Reading the interface of a minibinder against a Methylophaga acyltransferase

The starting design is a helical minibinder of 66 residues, set against an acyltransferase from Methylophaga, or possibly one domain of that protein.

Target sequence: MTENIPTEDNGTLLTFDSRDQAAKLALDLINKARQEICFFGPLIDPVLFDNDAAAEKLSEFARRSPRTRIRIVVNDTQKNVVNSHRLLPLAQKLTSSIDIHIAGSKHRDLRQQYMLVDGKAYLFCPVAERYQGRAEMHAPAAVREMQQDFEEIWNHSKPDINTRRLNL

Starting design: MFASEAAFLAIFRLLRRPQRDPKRMRKAVREFAKKYADDPDVLAELRWQVKNFGPFFGVSLEDIEQ

Folding the sequences together gives this model.
């Protein structure tokens, strides 16, 4: 009983059209992560990240090495703070590994969300609240372009004041 | 439902536009459809995106079938 799935060259396009499917694919991406996780969206998505499995694996990834990094850019974190999103305490503890930013005005009204892992895997949701979209576990050419988009968003973003001033 | 990588990236670039003005978004979608008129994979992906997400941007299939 051996693995039949090629781990290094899996270019299979995956789709999702439910909260549960999106969360499972996000968890699969987090489990693959070795170097960097990038996320862009309207808020730190509660379906993808505010659950025990995701929080556990993100903590494990962030603590694995001093060079691992999680970069998050969102439009707003107010709902995350009010609802006590479980990544917020983790980010406060691991400030050298987890960075949360607020998007600049050029990028603030976008409705999409996406996650990029290690420059080679992605999850993309054109309208974040729909939880409908696509993911690929190995798509370095596509991710190269999406990563350039993320870096532009990042370079126009600012550290989030709400999560840096933890009043919880 | 499956589209080429080039079609996906073309749509990804289109969706980076600010969605504050539906008239501009409709114009951008029409111009996109004309630009890729000879690429059925890109047009199929565009139609799928407009069908599933168009209402969130003020866009309908009529905007790409002119």
């Amino acid at each position: 009983m051996t693995e039949n799935i090629p781990t290094e060259d899996n270019g299979t396009l995956l789709t999702f059209d439910s909260r549960d499917q999106a969360a499972k694919l996000a968890l699969d991406l987090i489990n693959k992560a070795r170097q960097e996780i990038c996320f862009f969206g309207p808020l730190i998505d509660p379906v993808l990240f505010d659950n025990d499995a995701a929080a556990e694996k993100l903590s494990e990834f962030a603590r694995r090495s001093p060079r691992t990094r999680i970069r998050i850019v969102v439009n707003d974190t107010q709902k995350n703070v009010v609802n006590s999103h479980r990544l917020l305490p983790l980010a406060q503890k691991l400030t050298s590994s987890i960075d949360i930013h607020i998007a600049g005005s050029k990028h603030r009204d976008l409705r999409q969300q996406y996650m990029l892992v290690d420059g080679k895997a992605y999850l993309f949701c054109p309208v974040a609240e729909r939880y409908q979209g696509r993911a690929e576990m190995h798509a370095p050419a596509a991710v190269r372009e999406m990563q350039q988009d993320f870096e532009e968003i990042w370079n126009h973003s600012k550290p989030d004041i709400n999560t840096r001033r933890l009043n919880l | 439902m499956f589209a080429s990588e080039a079609a996906f990236l073309a749509i990804f670039r289109l969706l980076r536009r600010p969605q504050r003005d539906p008239k501009r978004m409709r114009k951008a979608v029409r111009e996109f459809a004309k630009k890729y008129a000879d690429d059925p994979d890109v047009l199929a992906e565009l139609r799928w995106q407009v069908k599933n997400f168009g209402p969130f941007f003020g866009v309908s299939l009529e905007d790409i079938e002119q």

The binder sits on the target mainly through its first and third helices. Helix 1 lays F8, L9 and F12 across a surface formed by the target's strand residues Y114, Y122 and F124 and helix residues A142 and M146. The binder's R13, R16 and R20 form salt bridges with the target's E145, D149 and D109, respectively. Helix 3 brings N52, F53, F56 and F57 to the stretch of target running from P126 to Q132.

All structures and effects described here come from computation, and none from experiment. Each design makes a change to the binder and is compared with the parent, meaning the best design up to that point.

1. What does F56→Y do in helix 3? Predicted affinity stays about the same. Like phenylalanine, tyrosine rests against the target's V127 and R130 and keeps a backbone hydrogen bond to R111. It also adds a hydrogen bond to R130, but a new bond need not be a net gain, since polar groups give up water to form it. The starting design remains the parent.

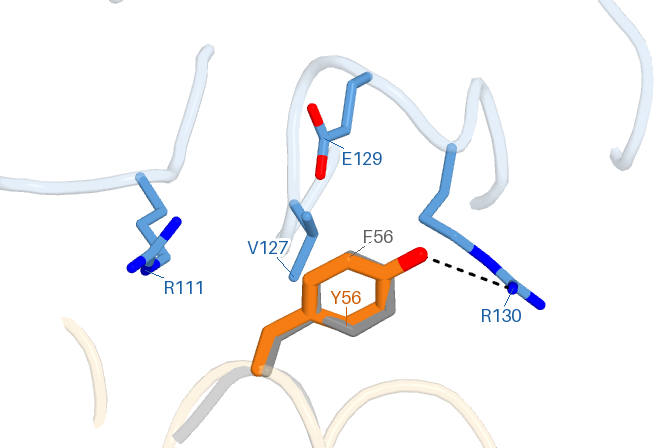
F56→Y beside the target's R111, V127, E129 and R130, with the old side chain in gray, the new one in orange and target residues in blue. Here and below, any dashes link polar atoms that lie close in one sampled model; the description keeps to bonds found in a majority of the models.

2. How does R13→H fare in helix 1? The prediction puts it level with the parent. Histidine replaces the salt bridge to the target's E145 with a hydrogen bond, while the binder's R16 picks up a salt bridge to the target's E152. Either the original charge pair matters little or the new contacts make up for it. The change is not kept.

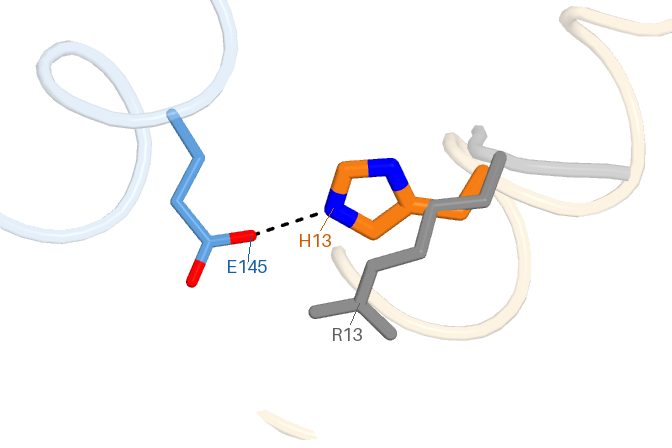
R13→H with the target's E145.

3. Does F53→Y, in helix 3, make a difference? Hardly any, by the prediction. Phenylalanine touches the target's P126, V127, R130 and Q132. Tyrosine loses R130, holds the rest and forms a hydrogen bond to the backbone of Q132. The trade appears even, and the parent keeps F53.

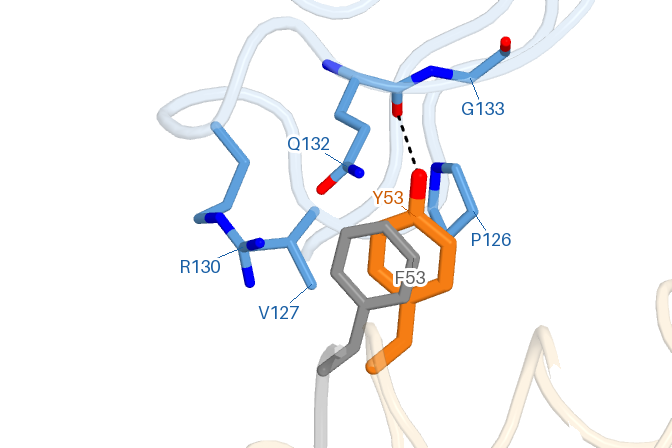
F53→Y among the target's P126, V127, R130, Q132 and G133.

4. What happens with L9→Y in helix 1? The design comes out behind in the prediction. Leucine lies against the target's A142 and E145, but with tyrosine the complex cannot be modelled reliably, so there are no new contacts to interpret. A long, rigid ring may be a poor fit where leucine meets the target's helix. L9 stays.

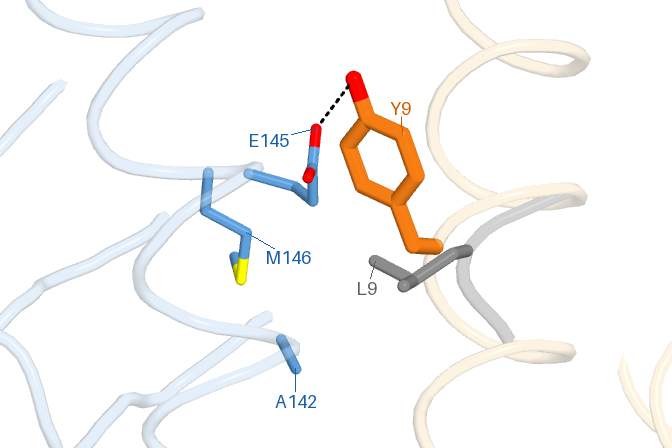
L9→Y near the target's A142, E145 and M146.

5. And Q49→L, in helix 3? Predicted affinity rises sharply. Glutamine only grazes the target's P126, whereas leucine settles against it. Nearby, the binder's W48 also comes to rest on P126, and its N52 gains close contact with the target's Q132. Proline's ring offers a nonpolar surface, which probably suits leucine better than an amide and helps this part of the helix seat itself. This design becomes the parent.

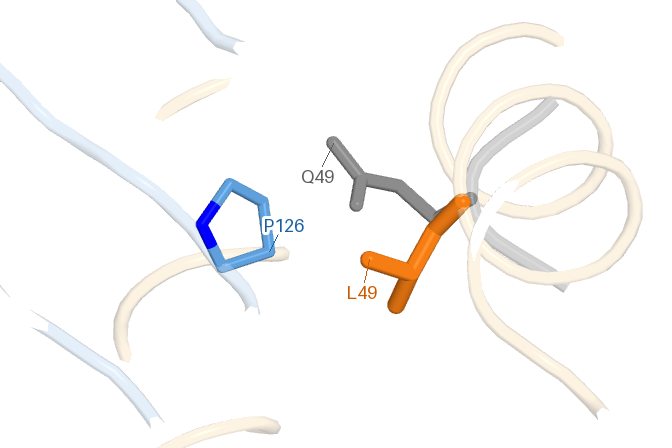
Q49→L with the target's P126.

6. With L49 in place, what comes of F53→H? Predicted affinity is lower. Histidine still reaches the target's P126, V127 and R130, but no longer Q132, and the neighbouring binder residue N52 loses both its hydrogen bond and its close contact with Q132. Since tyrosine kept that contact and was tolerated earlier, the position seems to need a larger, less polar ring than histidine's. The change is dropped.

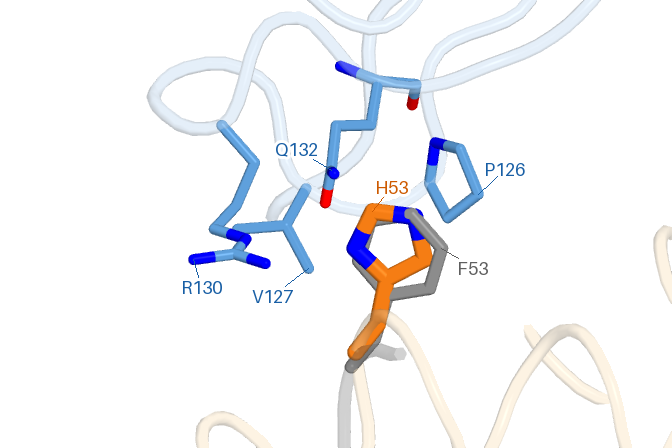
F53→H among the target's P126, V127, R130 and Q132.

7. How does L9→Y behave in the parent that carries L49? It comes out far behind in the prediction. Tyrosine keeps leucine's contacts with the target's A142 and E145, extends to A141 and forms hydrogen bonds to the backbone of both alanines. Meanwhile the binder's E5 stops resting on A142, and its F8 moves into contact there. The ring may be disturbing how helix 1 sits, at a cost the added bonds do not repay. Leucine is retained.

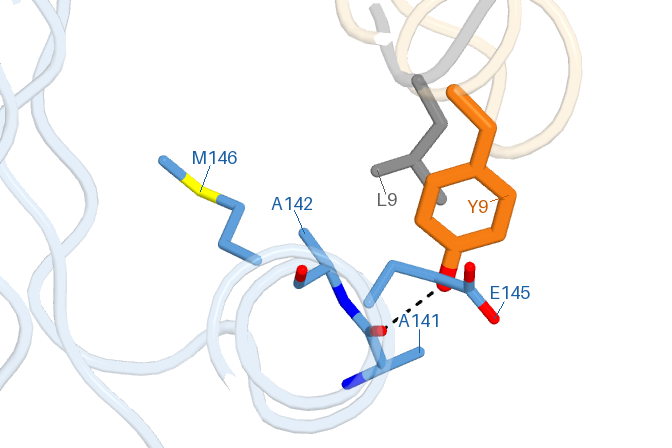
L9→Y beside the target's A141, A142, E145 and M146.

8. What is the effect of F56→D in helix 3? Predicted affinity is essentially unchanged. In this parent, phenylalanine lies against the target's V127, E129 and R130. Aspartate gives up E129, still touches V127 and forms a salt bridge with R130, and the backbone hydrogen bond to the target's R111 survives. That bond, shared by every residue tried here, may help explain why such different side chains are accepted. The parent keeps F56.

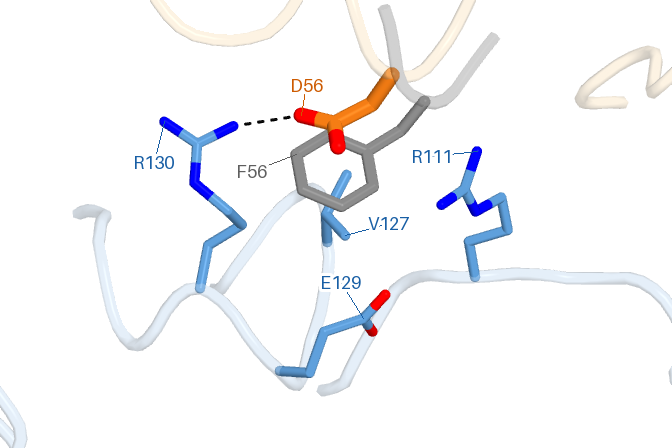
F56→D with the target's R111, V127, E129 and R130.

9. Where does R16→Y, in helix 1, leave the design? About even with the parent in the prediction. The salt bridge to the target's D149 disappears. Tyrosine instead spreads across H107, L110, D149, E152 and I153, with hydrogen bonds to H107 and E152, while the binder's L15 loses its backbone hydrogen bond to the target's Q112. The broader footprint seems only to balance the losses, and R16 stays.

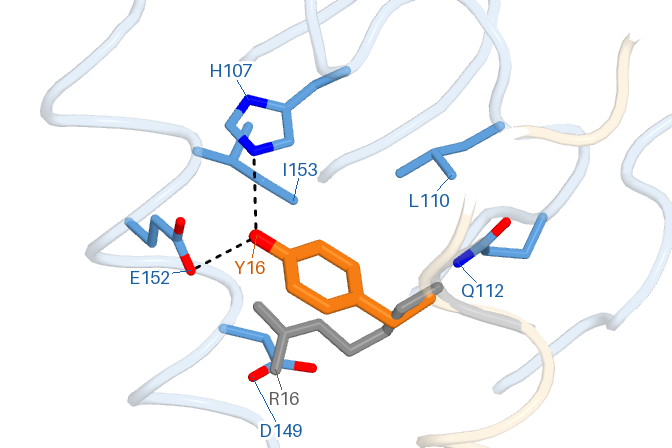
R16→Y among the target's H107, L110, Q112, D149, E152 and I153.

10. What follows from F8→Y in helix 1? Predicted affinity falls steeply. Phenylalanine nestles among the target's Y122, F124, R134 and M146. Tyrosine keeps only R134 from that group and turns to E136, while the binder's W48 also meets R134. The likely reason is that this largely nonpolar site has no comfortable place for a hydroxyl, so the ring shifts away from it. The change is discarded.

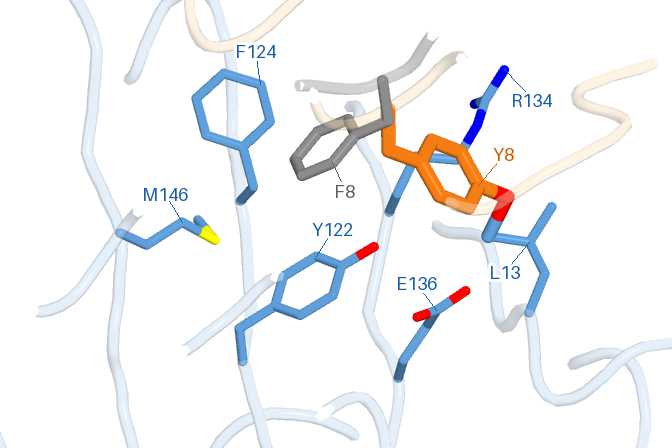
F8→Y with the target's L13, Y122, F124, R134, E136 and M146.

11. What about F8→N at the same position? This design also lands far behind in the prediction. Asparagine merely brushes the target's L13, Y122 and R134, and does not reach F124 or M146. A short polar side chain presumably leaves unfilled the space that the ring occupied. Taken with tyrosine, this suggests that the site needs both bulk and a nonpolar surface, and F8 remains.

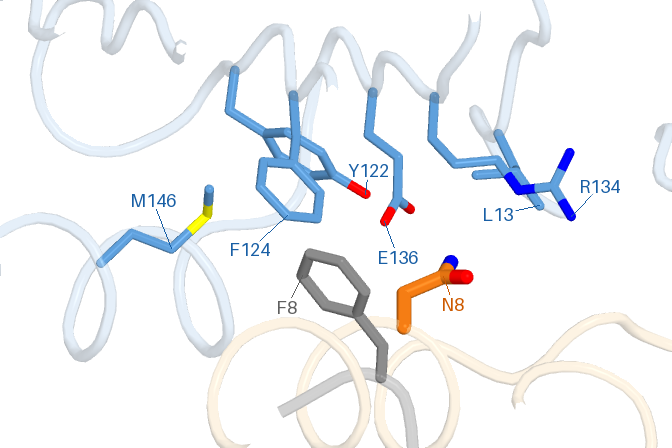
F8→N with the target's L13, Y122, F124, R134, E136 and M146.

12. How does the design respond to R20→Q, in the loop after helix 1? Predicted affinity barely moves. Glutamine stays in contact with the target's D109 but, being neutral, cannot keep arginine's salt bridge. Charge pairs open to water often contribute little, which may be the case here. The parent is unchanged.

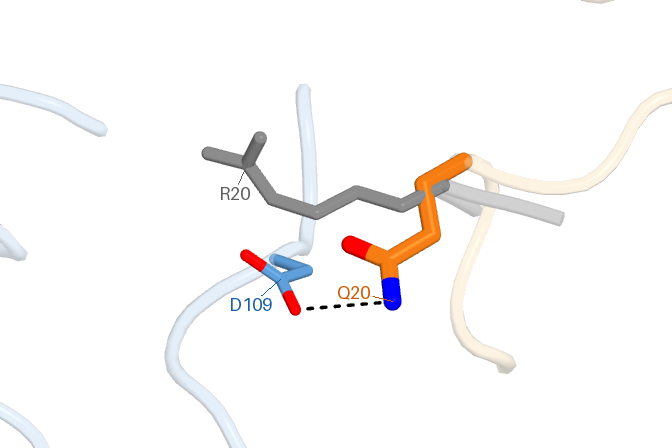
R20→Q beside the target's D109.

13. Is R20→N any different? No, it too matches the parent in the prediction. The shorter amide still touches the target's D109, again without a salt bridge. Neither arginine's charge nor its length appears necessary, but replacing it brings no gain, so R20 stays.

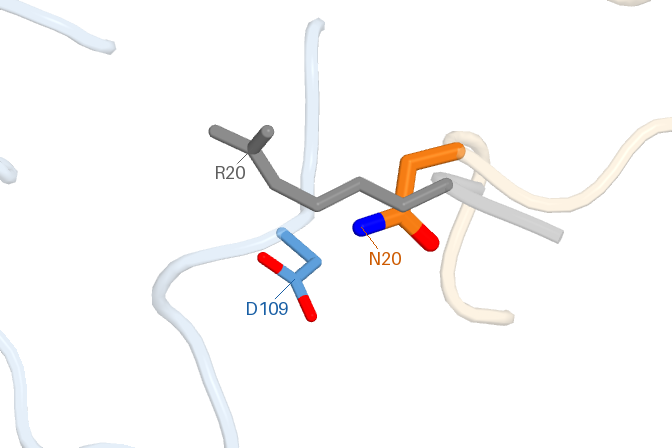
R20→N beside the target's D109.

14. What does F2→S do, in the loop at the binder's N terminus? Predicted affinity is higher. Phenylalanine leans on the target's L13, while serine makes no lasting contact with the target at all. The contacts do not explain the gain. Perhaps a small polar residue suits this end of the chain better, or the ring was constraining the binder's position. This design becomes the parent, carrying both S2 and L49.

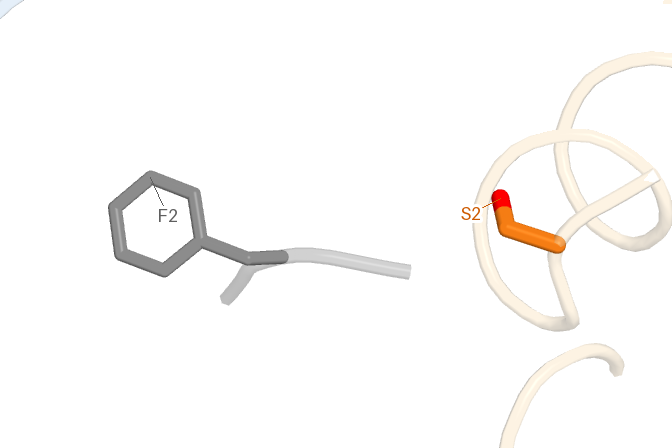
F2→S, with the old binder laid onto the new pose and no target residue close enough to be drawn.

15. How does E5→W turn out, early in helix 1? Predicted affinity falls. Glutamate rests against the target's A142 and forms a hydrogen bond to its backbone. Tryptophan covers A141 as well as A142, but that bond is lost. Backbone NH groups near the start of a helix often lack partners, so an acceptor such as glutamate plausibly serves better here than added bulk. E5 is kept.

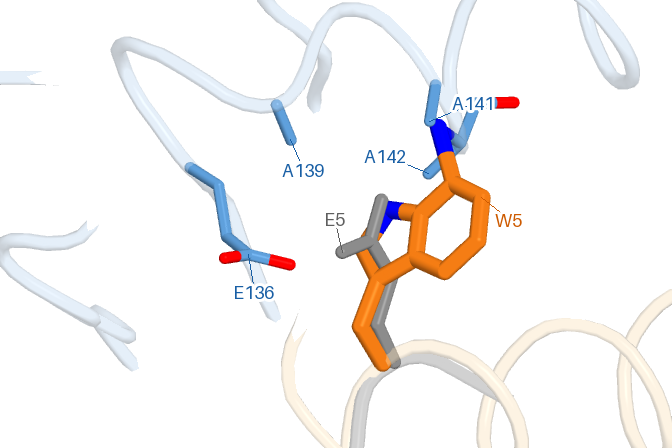
E5→W near the target's E136, A139, A141 and A142.

16. Does I11→V, in helix 1, shift anything? The prediction is much the same as for the parent. Neither residue has a persistent contact with the target, so trimming a methyl group leaves the interface with little to gain or lose. The change is not carried forward.

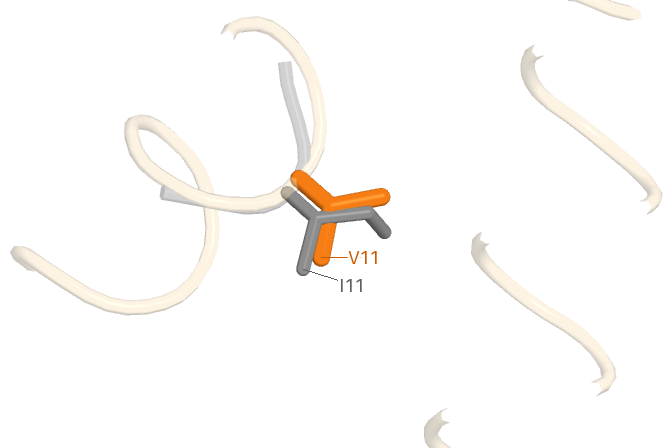
I11→V, with no target residue close enough to be drawn.

17. What results from Q19→R, in the loop after helix 1? Predicted affinity holds steady. The parent's glutamine forms a hydrogen bond to the backbone of the target's R111, whereas arginine finds no stable partner. The binder's P18, however, comes to lie against the target's D109 and L110. The loop seems able to exchange one modest contact for another, and Q19 stays.

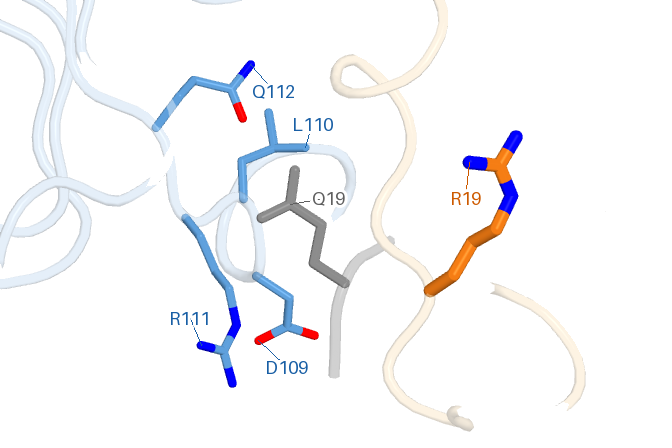
Q19→R near the target's D109, L110, R111 and Q112.

18. What does L9→Q bring to helix 1? Predicted affinity is much lower. Glutamine still touches the target's A142, forms a hydrogen bond with E145 in place of leucine's nonpolar contact, and makes another to the backbone of A141. The binder's E5 bonds to that backbone too. As with tyrosine, extra hydrogen bonds accompany a poorer result, which suggests that leucine's compact, nonpolar shape is what counts. The parent stands.

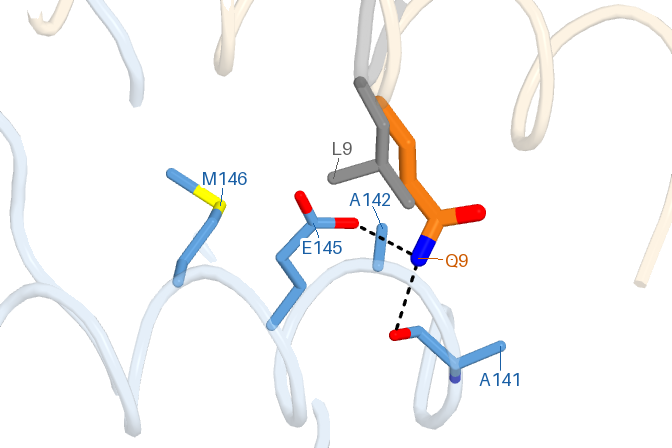
L9→Q beside the target's A141, A142, E145 and M146.

The best design overall is design 14, which differs from the start by F2→S + Q49→L. It comes out far ahead of the starting design in the prediction, and its interface is modelled with confidence.

Final design: MSASEAAFLAIFRLLRRPQRDPKRMRKAVREFAKKYADDPDVLAELRWLVKNFGPFFGVSLEDIEQ

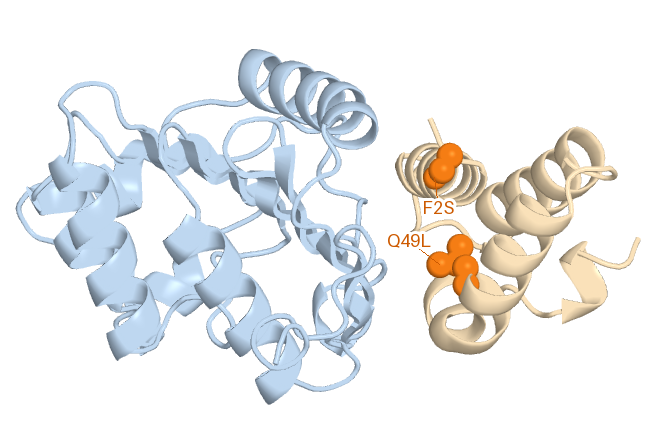
The whole final complex, with the target in pale blue, the binder in pale orange and the side chains that differ from the start as orange spheres.

What, then, does this target want from a binder? The predictions favor well-fitted nonpolar side chains on both contacting helices. On helix 1, that means phenylalanine at position 8, against the target's Y122, F124 and M146, and leucine at position 9, against A142 and E145, with glutamate at position 5 to bond to the backbone of A142. The binder's F12 and L15 also lie against the target's F124, though their importance is untested. On helix 3, the predictions favor leucine at position 49 to cover the target's P126, and phenylalanine or tyrosine at position 53 to span P126, V127 and Q132. At position 2, serine is preferred to phenylalanine.

There is more freedom at binder positions 11, 13, 16, 19, 20 and 56, where the changes tried are all about neutral, including each individual loss of a salt bridge. The changes to avoid, by these predictions, are polar or polar-tipped side chains at positions 8 and 9, tryptophan at 5 and histidine at 53. On this surface, the predictions favor preserving a close nonpolar fit over adding hydrogen bonds.